# Tuning a nanobody against a four-helix bundle

The target is a four-helix bundle protein from Strongyloidea, a group of parasitic nematodes, and the sequence here may be just one domain of it. The site is a helical surface where hydrophobic side chains lie among charged and polar ones.

Target sequence: MYKKLINVAFSLARDLTELQQVVLSRRRGYLSFNSPFLVMGEAERDTFDRDTKKALSQLEHAIHRLSSQIAGGVLTARDEKKHLSLVVDSLNSYLKRTAKMVTDMR

Starting nanobody: QVQLQESGGGLVQAGGSLRLSCAASGQTSSIGSMGWFRQAPGKEREFVALINKDIGRTYYADSVQGRFTISRDNAETTVYLQMNSLKPEDTAVYYCAASRTVFLQTEEFFDYWGQGTQVTVSS

Backbone model:
Amino acid sequence: MYKKLINVAFSLARDLTELQQVVLSRRRGYLSFNSPFLVMGEAERDTFDRDTKKALSQLEHAIHRLSSQIAGGVLTARDEKKHLSLVVDSLNSYLKRTAKMVTDMR
Amino acid sequence: QVQLQESGGGLVQAGGSLRLSCAASGQTSSIGSMGWFRQAPGKEREFVALINKDIGRTYYADSVQGRFTISRDNAETTVYLQMNSLKPEDTAVYYCAASRTVFLQTEEFFDYWGQGTQVTVSS
């Protein structure tokens, strides 16, 4: 059980990192002033905003689910519980930083 | 590089069933999830179903929940979509897609796409 939950946590961290890379890549298109045709159009911006908000919501729900499993007594070892609780705290912080990066885009 | 090959599309009457298959080949170790999207004429491509490669959790669009089942072959990177109780509104081109991410369901995160297979549900 512990190893399975650690693998979920790793996958969530990887997914947050991938979301950040997508946001950074698209931010270049938002802020480009070399050519208006290199900048995302209004419809593309709306689609991107919707998709990134959905991705953040999905990751938030997955982190909450992991947290509930830890709290729900699926682990008997107290040190394993403590470790995974600290990992969830780190994932929540990472989620907050990722969400801020998305909202800071204009 | 990952290649995706779909099969199993066709014509079926409303209330019928079809099973779609998607075989992945190439550098499949980089895949975190596989799933299905669909596009009806004149509409945006929409998410249908997702399965995590290692975790095995499944996710469904509300419009197909309880009617469609996504599954995988344990030995191969082959994914199946069992579509039951089909409705005319399920008529679309169905695309297999693969992502390096595990939980994300938006098409922007899917790097690999199949060619699409037509599913037509007659009334």
């Amino acid at each position: 059980m512990y190893k399975k939950l650690i693998n979920v946590a790793f996958s969530l961290a990887r997914d947050l990192t991938e979301l950040q890379q997508v946001v950074l890549s698209r931010r270049r298109g938002y802020l480009s002033f070399n050519s208006p045709f290199l900048v995302m159009g209004e419809a593309e911006r709306d689609t991107f905003d919707r998709d990134t908000k959905k991705a953040l919501s999905q990751l938030e729900h997955a982190i909450h689910r992991l947290s509930s499993q830890i709290a729900g007594g699926v682990l008997t070892a107290r040190d394993e519980k403590k470790h995974l609780s600290l990992v969830v705290d780190s994932l929540n912080s990472y989620l907050k930083r990722t969400a801020k990066m998305v909202t800071d885009m204009r | 590089q990952v290649q995706l090959q779909e099969s199993g599309g066709g014509l079926v009457q409303a209330g019928g069933s079809l099973r779609l298959s998607c075989a992945a080949s190439g550098q499949t170790s980089s895949i975190g999830s596989m799933g299905w999207f669909r596009q009806a004429p004149g509409k945006e491509r929409e998410f249908v179903a997702l399965i995590n490669k290692d975790i095995g959790r499944t996710y469904y669009a509300d419009s197909v929940q309880g009617r469609f089942t996504i599954s995988r072959d344990n030995a191969e990177t082959t994914v199946y979509l069992q579509m039951n109780s089909l409705k005319p509104e399920d008529t679309a081109v169905y695309y297999c897609a693969a992502s390096r991410t595990v939980f994300l369901q938006t098409e922007e995160f899917f790097d690999y796409w199949g060619q699409g297979t037509q599913v037509t549900v007659s009334s």

The binder meets this surface mainly through its CDR3 loop, with CDR2 at one edge. Numbering runs sequentially along each chain, without an antibody scheme. All structures and binding outcomes here come from computer prediction, not from lab measurement.

## 1. R57I

In CDR2, R57 rests against the target's R65, bringing positive charges together. Swap in R57I and the nanobody ends up a stronger binder in the prediction.

I57 still leans on R65, so the gain probably comes from removing repulsion. This variant becomes the baseline.

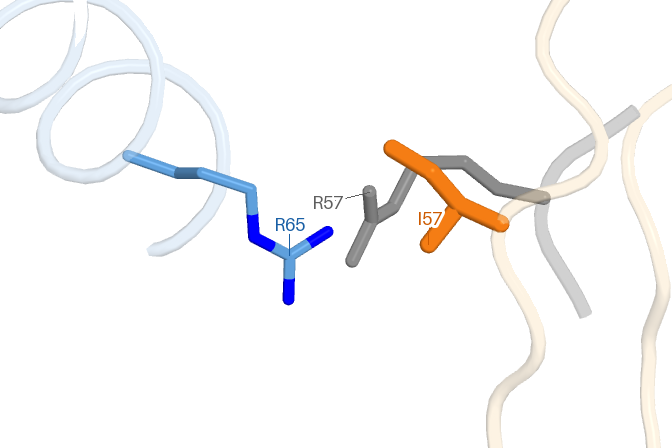
R57I beside target R65, with the old side chain gray, the new one orange and the target residue blue. These views use one predicted model apiece and draw its polar contacts as dashes; some don't hold up in repeat predictions, and the text doesn't count them.

## 2. F103N + T106K

In CDR3, F103 nestles against target S11, L12 and A62, while T106 touches D51 and K54. F103N + T106K: a far worse predicted binder.

N103 hydrogen-bonds to target S11 and D15 but gives up the ring's packing, and K106 sits near the like-charged K54. Either could be costly, and neither is kept.

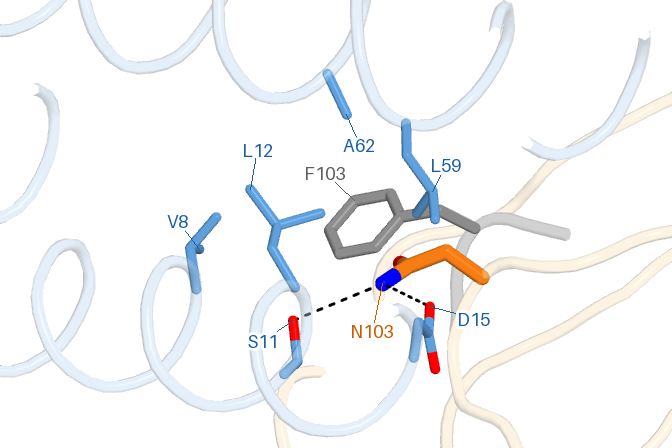
F103N among target S11, L12, D15 and A62.

## 3. F103Y + F109D

Both CDR3 phenylalanines change: F103, next to target L12, and F109, which covers target L19, V22 and A55. After F103Y + F109D, the computed affinity is much lower.

The new residues cannot be placed reliably. Pushing a hydroxyl and a charge into hydrophobic surroundings is a plausible cause.

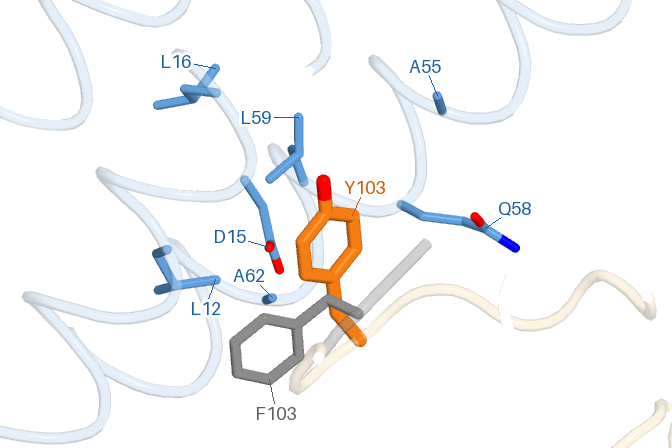
F103Y with target L12, D15, L59 and A62.

## 4. I57S + Q105R

I57 touches target R65, and CDR3's Q105 lies against target Q58, with a backbone hydrogen bond to it. With I57S + Q105R engineered in, the target is expected to find the binder an essentially unchanged partner.

S57 makes no lasting contact, while R105 preserves both interactions with Q58. Packing at position 57 therefore looks dispensable. The baseline stays.

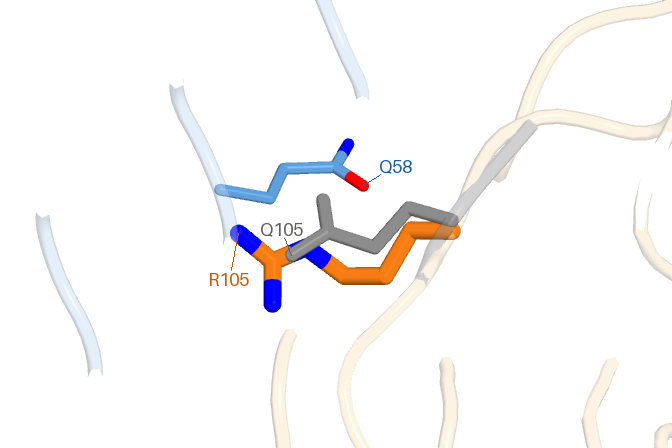
Q105R next to target Q58.

## 5. T101I

CDR3's T101 sits against the target's acidic D15 and E18. Swap in T101I and the modelled binding ends up far weaker.

No dependable pose emerges. Isoleucine is larger and lacks a hydroxyl, which may suit these carboxylates poorly.

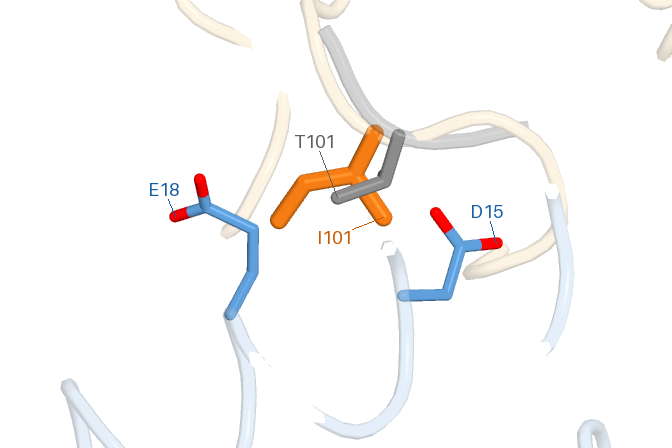
T101I beside target D15 and E18.

## 6. I55L

In CDR2, I55 makes a hydrophobic contact with target V8. I55L: no real change in predicted binding.

Leucine reaches V8 too, although binder I57 slips off target R65. The two isomers seem interchangeable here, and the baseline keeps I55.

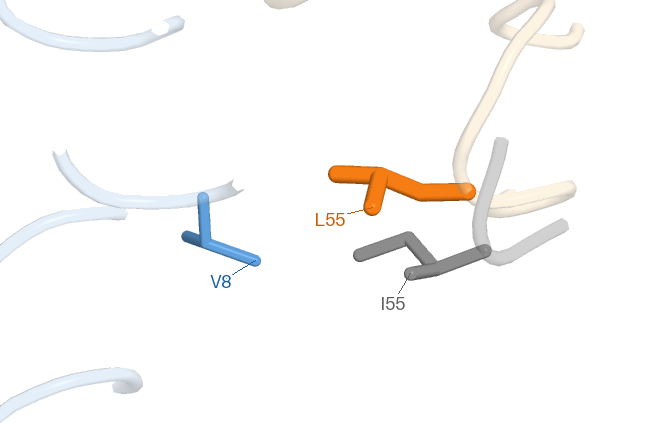
I55L against target V8.

## 7. T101S + L104I

T101 borders target D15 and E18, and CDR3's L104 rests on target A55 and L59. After T101S + L104I, the predicted affinity is lower.

I104 keeps the same partners and binder E108 gains a salt bridge to target R26, but S101 only grazes D15. The missing methyl at 101 or the altered branching at 104 may loosen the fit.

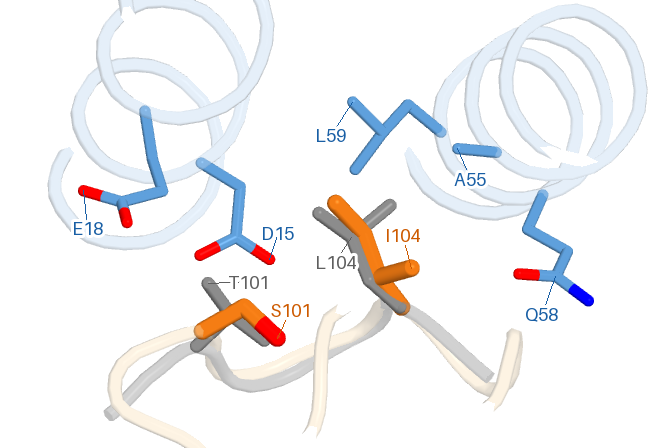
T101S and L104I with target D15, E18, A55 and L59.

## 8. F109I

F109 spans the target patch of L19, V22 and A55. If F109I is built in, the target is predicted to find the binder a much looser partner.

The resulting pose is too uncertain to read. Hydrophobicity alone appears insufficient, and the patch may need the ring's reach and flat face.

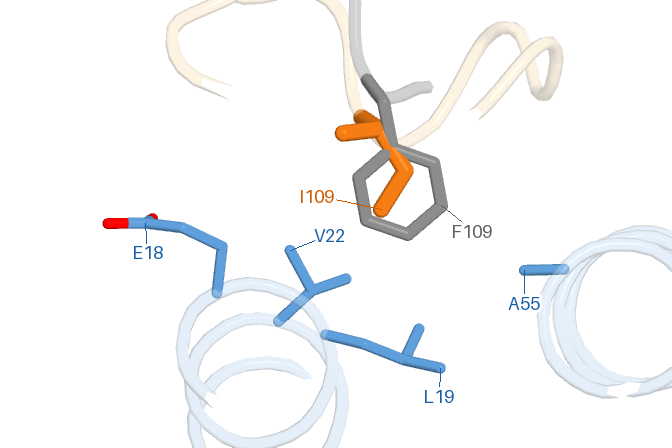
F109I near target L19, V22 and A55.

## 9. R100D + Q105N

CDR3's R100 forms a salt bridge with target E18, while Q105 holds target Q58. Swap in R100D + Q105N and the design ends up a far weaker predicted binder.

D100 has a backbone hydrogen bond to target R14, but the bridge is gone. N105 hydrogen-bonds to Q58 without the earlier packing or backbone bond. Both losses could contribute.

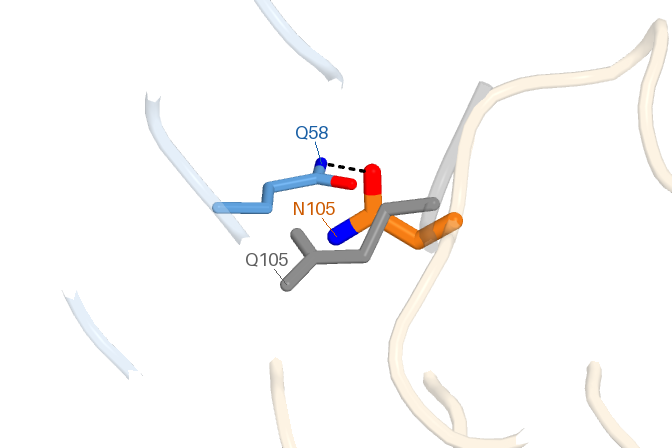
Q105N beside target Q58.

## 10. I55L + V102A

I55 touches target V8, and CDR3's V102 presses on target S11 while its backbone bonds to D15. I55L + V102A: a better binder, as modelled.

L55 now contacts target N7 as well as V8, and A102 leaves S11 but retains the backbone bond. Since I55L alone makes little difference, V102A probably matters, perhaps by letting the loop settle more comfortably. Both changes join the baseline.

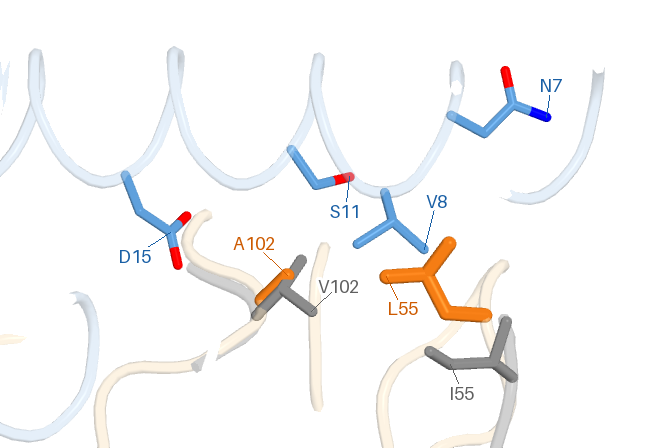
I55L and V102A with target N7, V8, S11 and D15.

## 11. L55Y + L104V

Binder L55 lies on target N7 and V8, and L104 on target A55 and L59. After L55Y + L104V, the expected affinity is far lower.

Y55 adds hydrogen bonds to the target's S11 and N7 backbone, and V104 keeps leucine's partners, so the contacts don't explain the drop. Valine may simply fill the space less well.

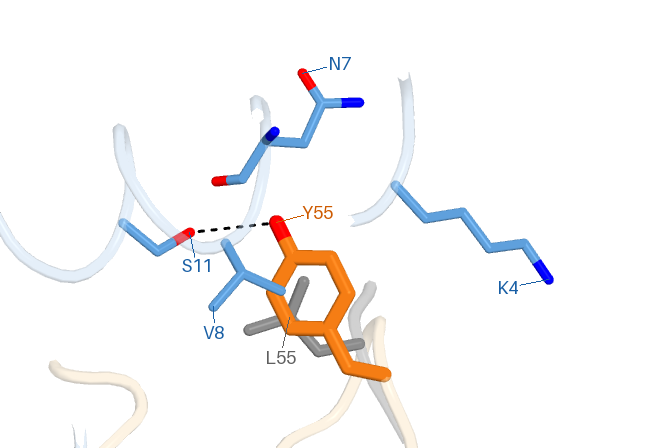
L55Y among target K4, N7, V8 and S11.

## 12. L104R + F109W

Together, L104 and F109 cover the target's L19, V22, A55 and L59. Engineer in L104R + F109W, and the target is predicted to find this a far looser partner.

Neither replacement has a trustworthy position. A buried charge, an oversized ring or both may disrupt the packing.

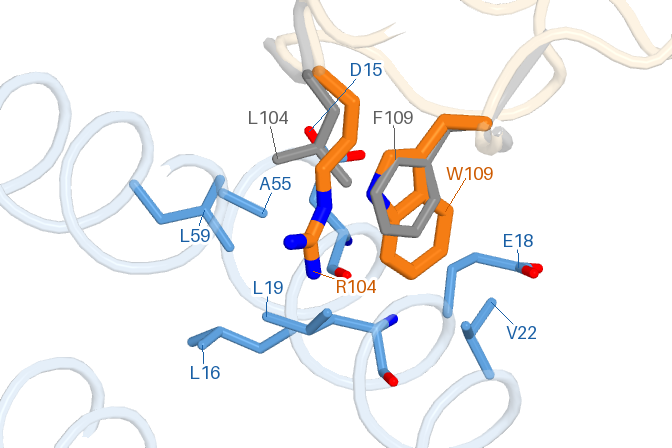
L104R and F109W laid onto the earlier design's pose, near target L19, V22, A55 and L59.

## 13. R100K + F103I

R100 pairs with target E18, and F103 fits against target S11, L12 and A62. Swap in R100K + F103I and computed binding ends up much weaker.

K100 keeps the charge yet merely brushes target R14 and E18. I103 touches L12 and L59 but misses S11 and A62. Shape may matter as much as chemical class here.

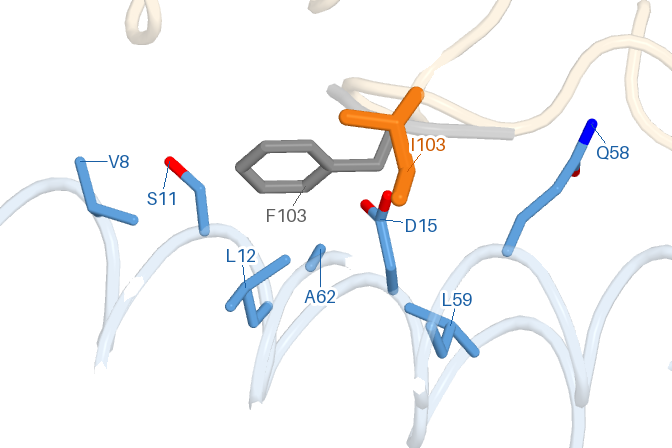
F103I among target S11, L12, L59 and A62.

## 14. Y59S + L104S

The binder's Y59, in CDR2, skims target A62 and R65, while L104 meets target A55 and L59. Y59S + L104S: a much worse binder by prediction.

The pose becomes unreliable. Losing leucine's hydrophobic bulk is a likely cause, though the tyrosine could also be supporting the binder's loops.

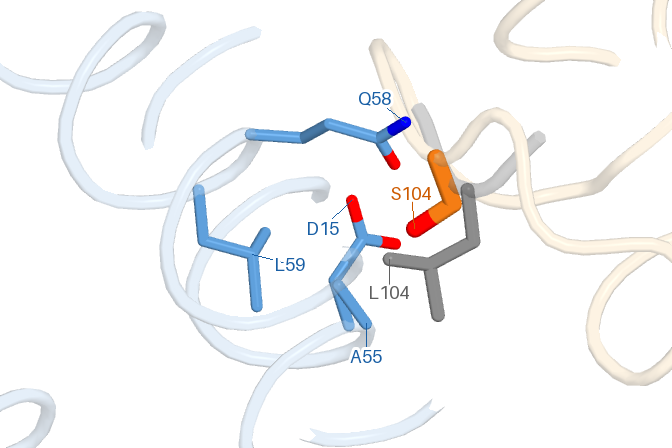
L104S with target D15, A55, Q58 and L59.

## 15. F103R + Q105S

Besides their packing, F103 and Q105 make backbone hydrogen bonds to target D15 and Q58, respectively. After F103R + Q105S, the modelled affinity is far lower.

The binder shifts, and neither new residue holds on to the target. Binder F109 also loses target A55, suggesting that the disruption spreads along the loop.

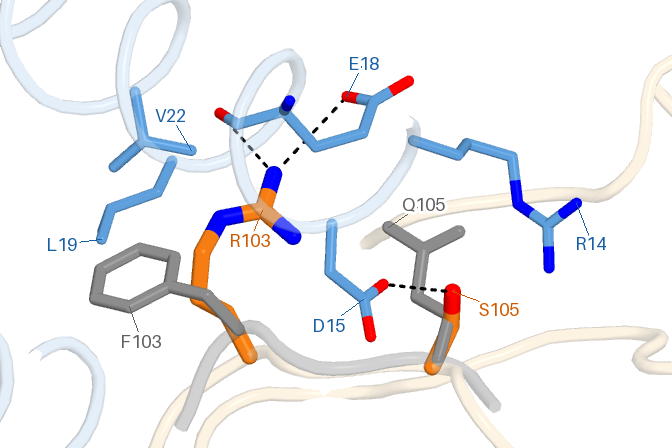
F103R and Q105S near target R14, D15, E18 and L19, with the old binder laid onto the new pose.

## 16. F103L

Only F103 changes, at its seat by target S11, L12 and A62. If F103L goes in, the target is expected to find the binder a much looser partner.

The leucine cannot be located with confidence. Because it is also hydrophobic, the result points to a need for phenylalanine's size and aromatic shape.

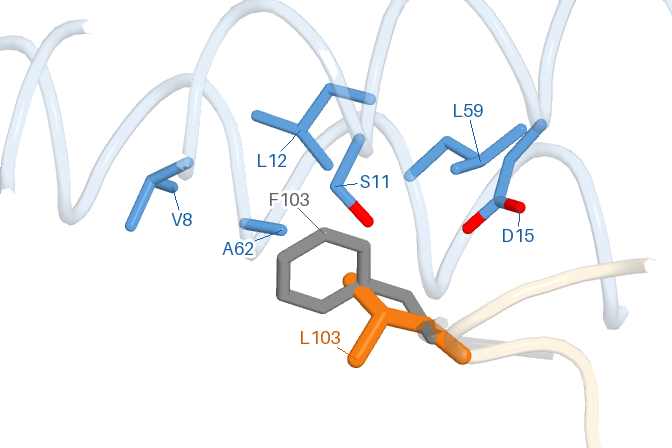
F103L among target S11, L12, D15 and A62.

## 17. L55Y + R100H

L55 contacts target N7 and V8, and R100 bridges to target E18. Swap in L55Y + R100H and the binder ends up far weaker in the prediction.

Y55 spreads over target K4, N7, V8 and S11 and adds hydrogen bonds, while H100 has no stable partner. The lost salt bridge is a suspect, but tyrosine may carry its own cost.

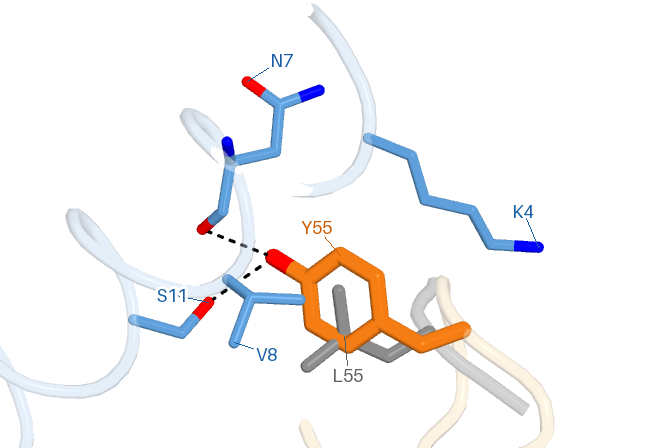
L55Y alongside target K4, N7, V8 and S11.

## 18. L55Y + T106A

L55 again starts on target N7 and V8, with T106 against target K54. L55Y + T106A: a far worse computed binder.

Y55 touches only V8 this time, and A106 meets target D51 instead of K54. Tyrosine may be too bulky or alanine too small, and this variant cannot separate the two.

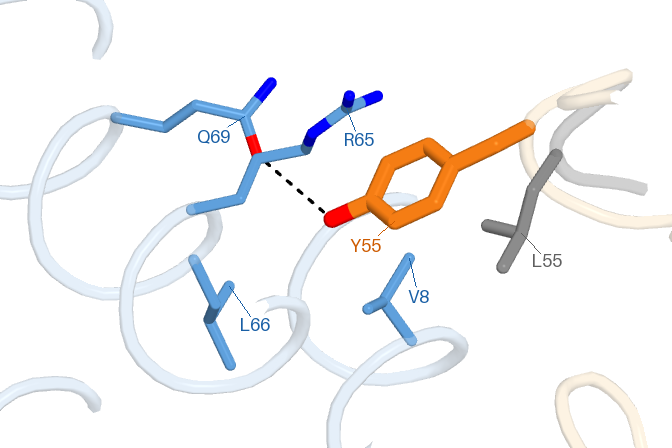
L55Y near target V8, R65, L66 and Q69, with the old binder laid onto the new pose.

## 19. T106I + E108R

T106 rests on target K54, and CDR3's E108 sits near the similarly negative target D51. After T106I + E108R, the predicted affinity is higher.

I106 lies across target D51, K54, A55 and Q58, while R108 reaches F48 and forms a salt bridge with D51. Broader packing and complementary charge may both help, and both changes are kept.

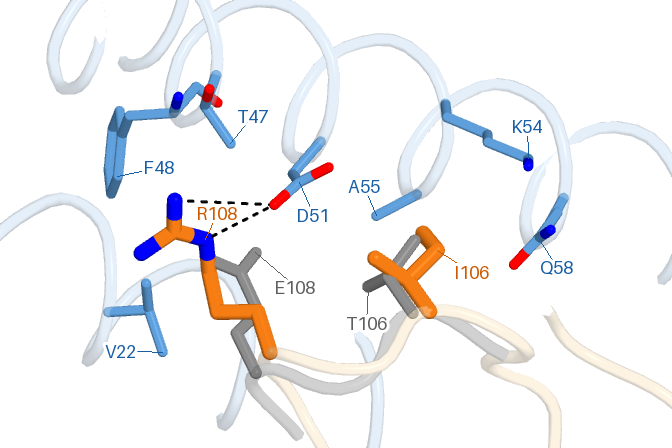
T106I and E108R with target F48, D51, K54, A55 and Q58.

## What this target wants

The best design carries I55L + R57I + V102A + T106I + E108R. Its interface is modelled with confidence, and it is predicted to bind far better than the starting nanobody.

Final sequence: QVQLQESGGGLVQAGGSLRLSCAASGQTSSIGSMGWFRQAPGKEREFVALINKDLGITYYADSVQGRFTISRDNAETTVYLQMNSLKPEDTAVYYCAASRTAFLQIERFFDYWGQGTQVTVSS

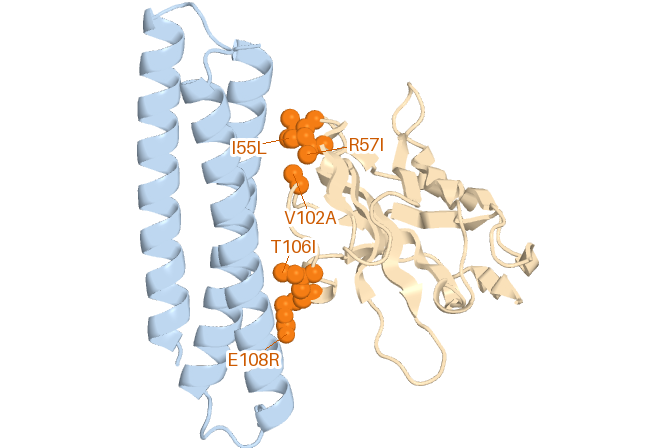
The final complex, with the target pale blue, the binder pale orange and side chains that differ from the start as orange spheres.

The predictions favor a hydrophobic CDR3 core: F103 against target S11, L12 and A62, L104 on A55 and L59, and F109 over L19, V22 and A55. Even the aliphatic replacements tried for the rings cost heavily. Leucine looks preferred at 104, though it is never changed alone.

Around that core, they favor R100 paired with target E18, the small polar T101 beside D15 and E18, a compact residue at 102, and backbone hydrogen bonds to D15 and Q58. Position 105 accepts glutamine or arginine. Near target D51, I106 and R108 are favored as a pair. In CDR2, an aliphatic residue suits position 55 and an uncharged one suits 57.

They disfavor like charges facing target R65 or D51, polar or charged residues in the core, and isoleucine at 101. Every variant with tyrosine at 55 also fares badly, always alongside another change, and sometimes despite extra hydrogen bonds.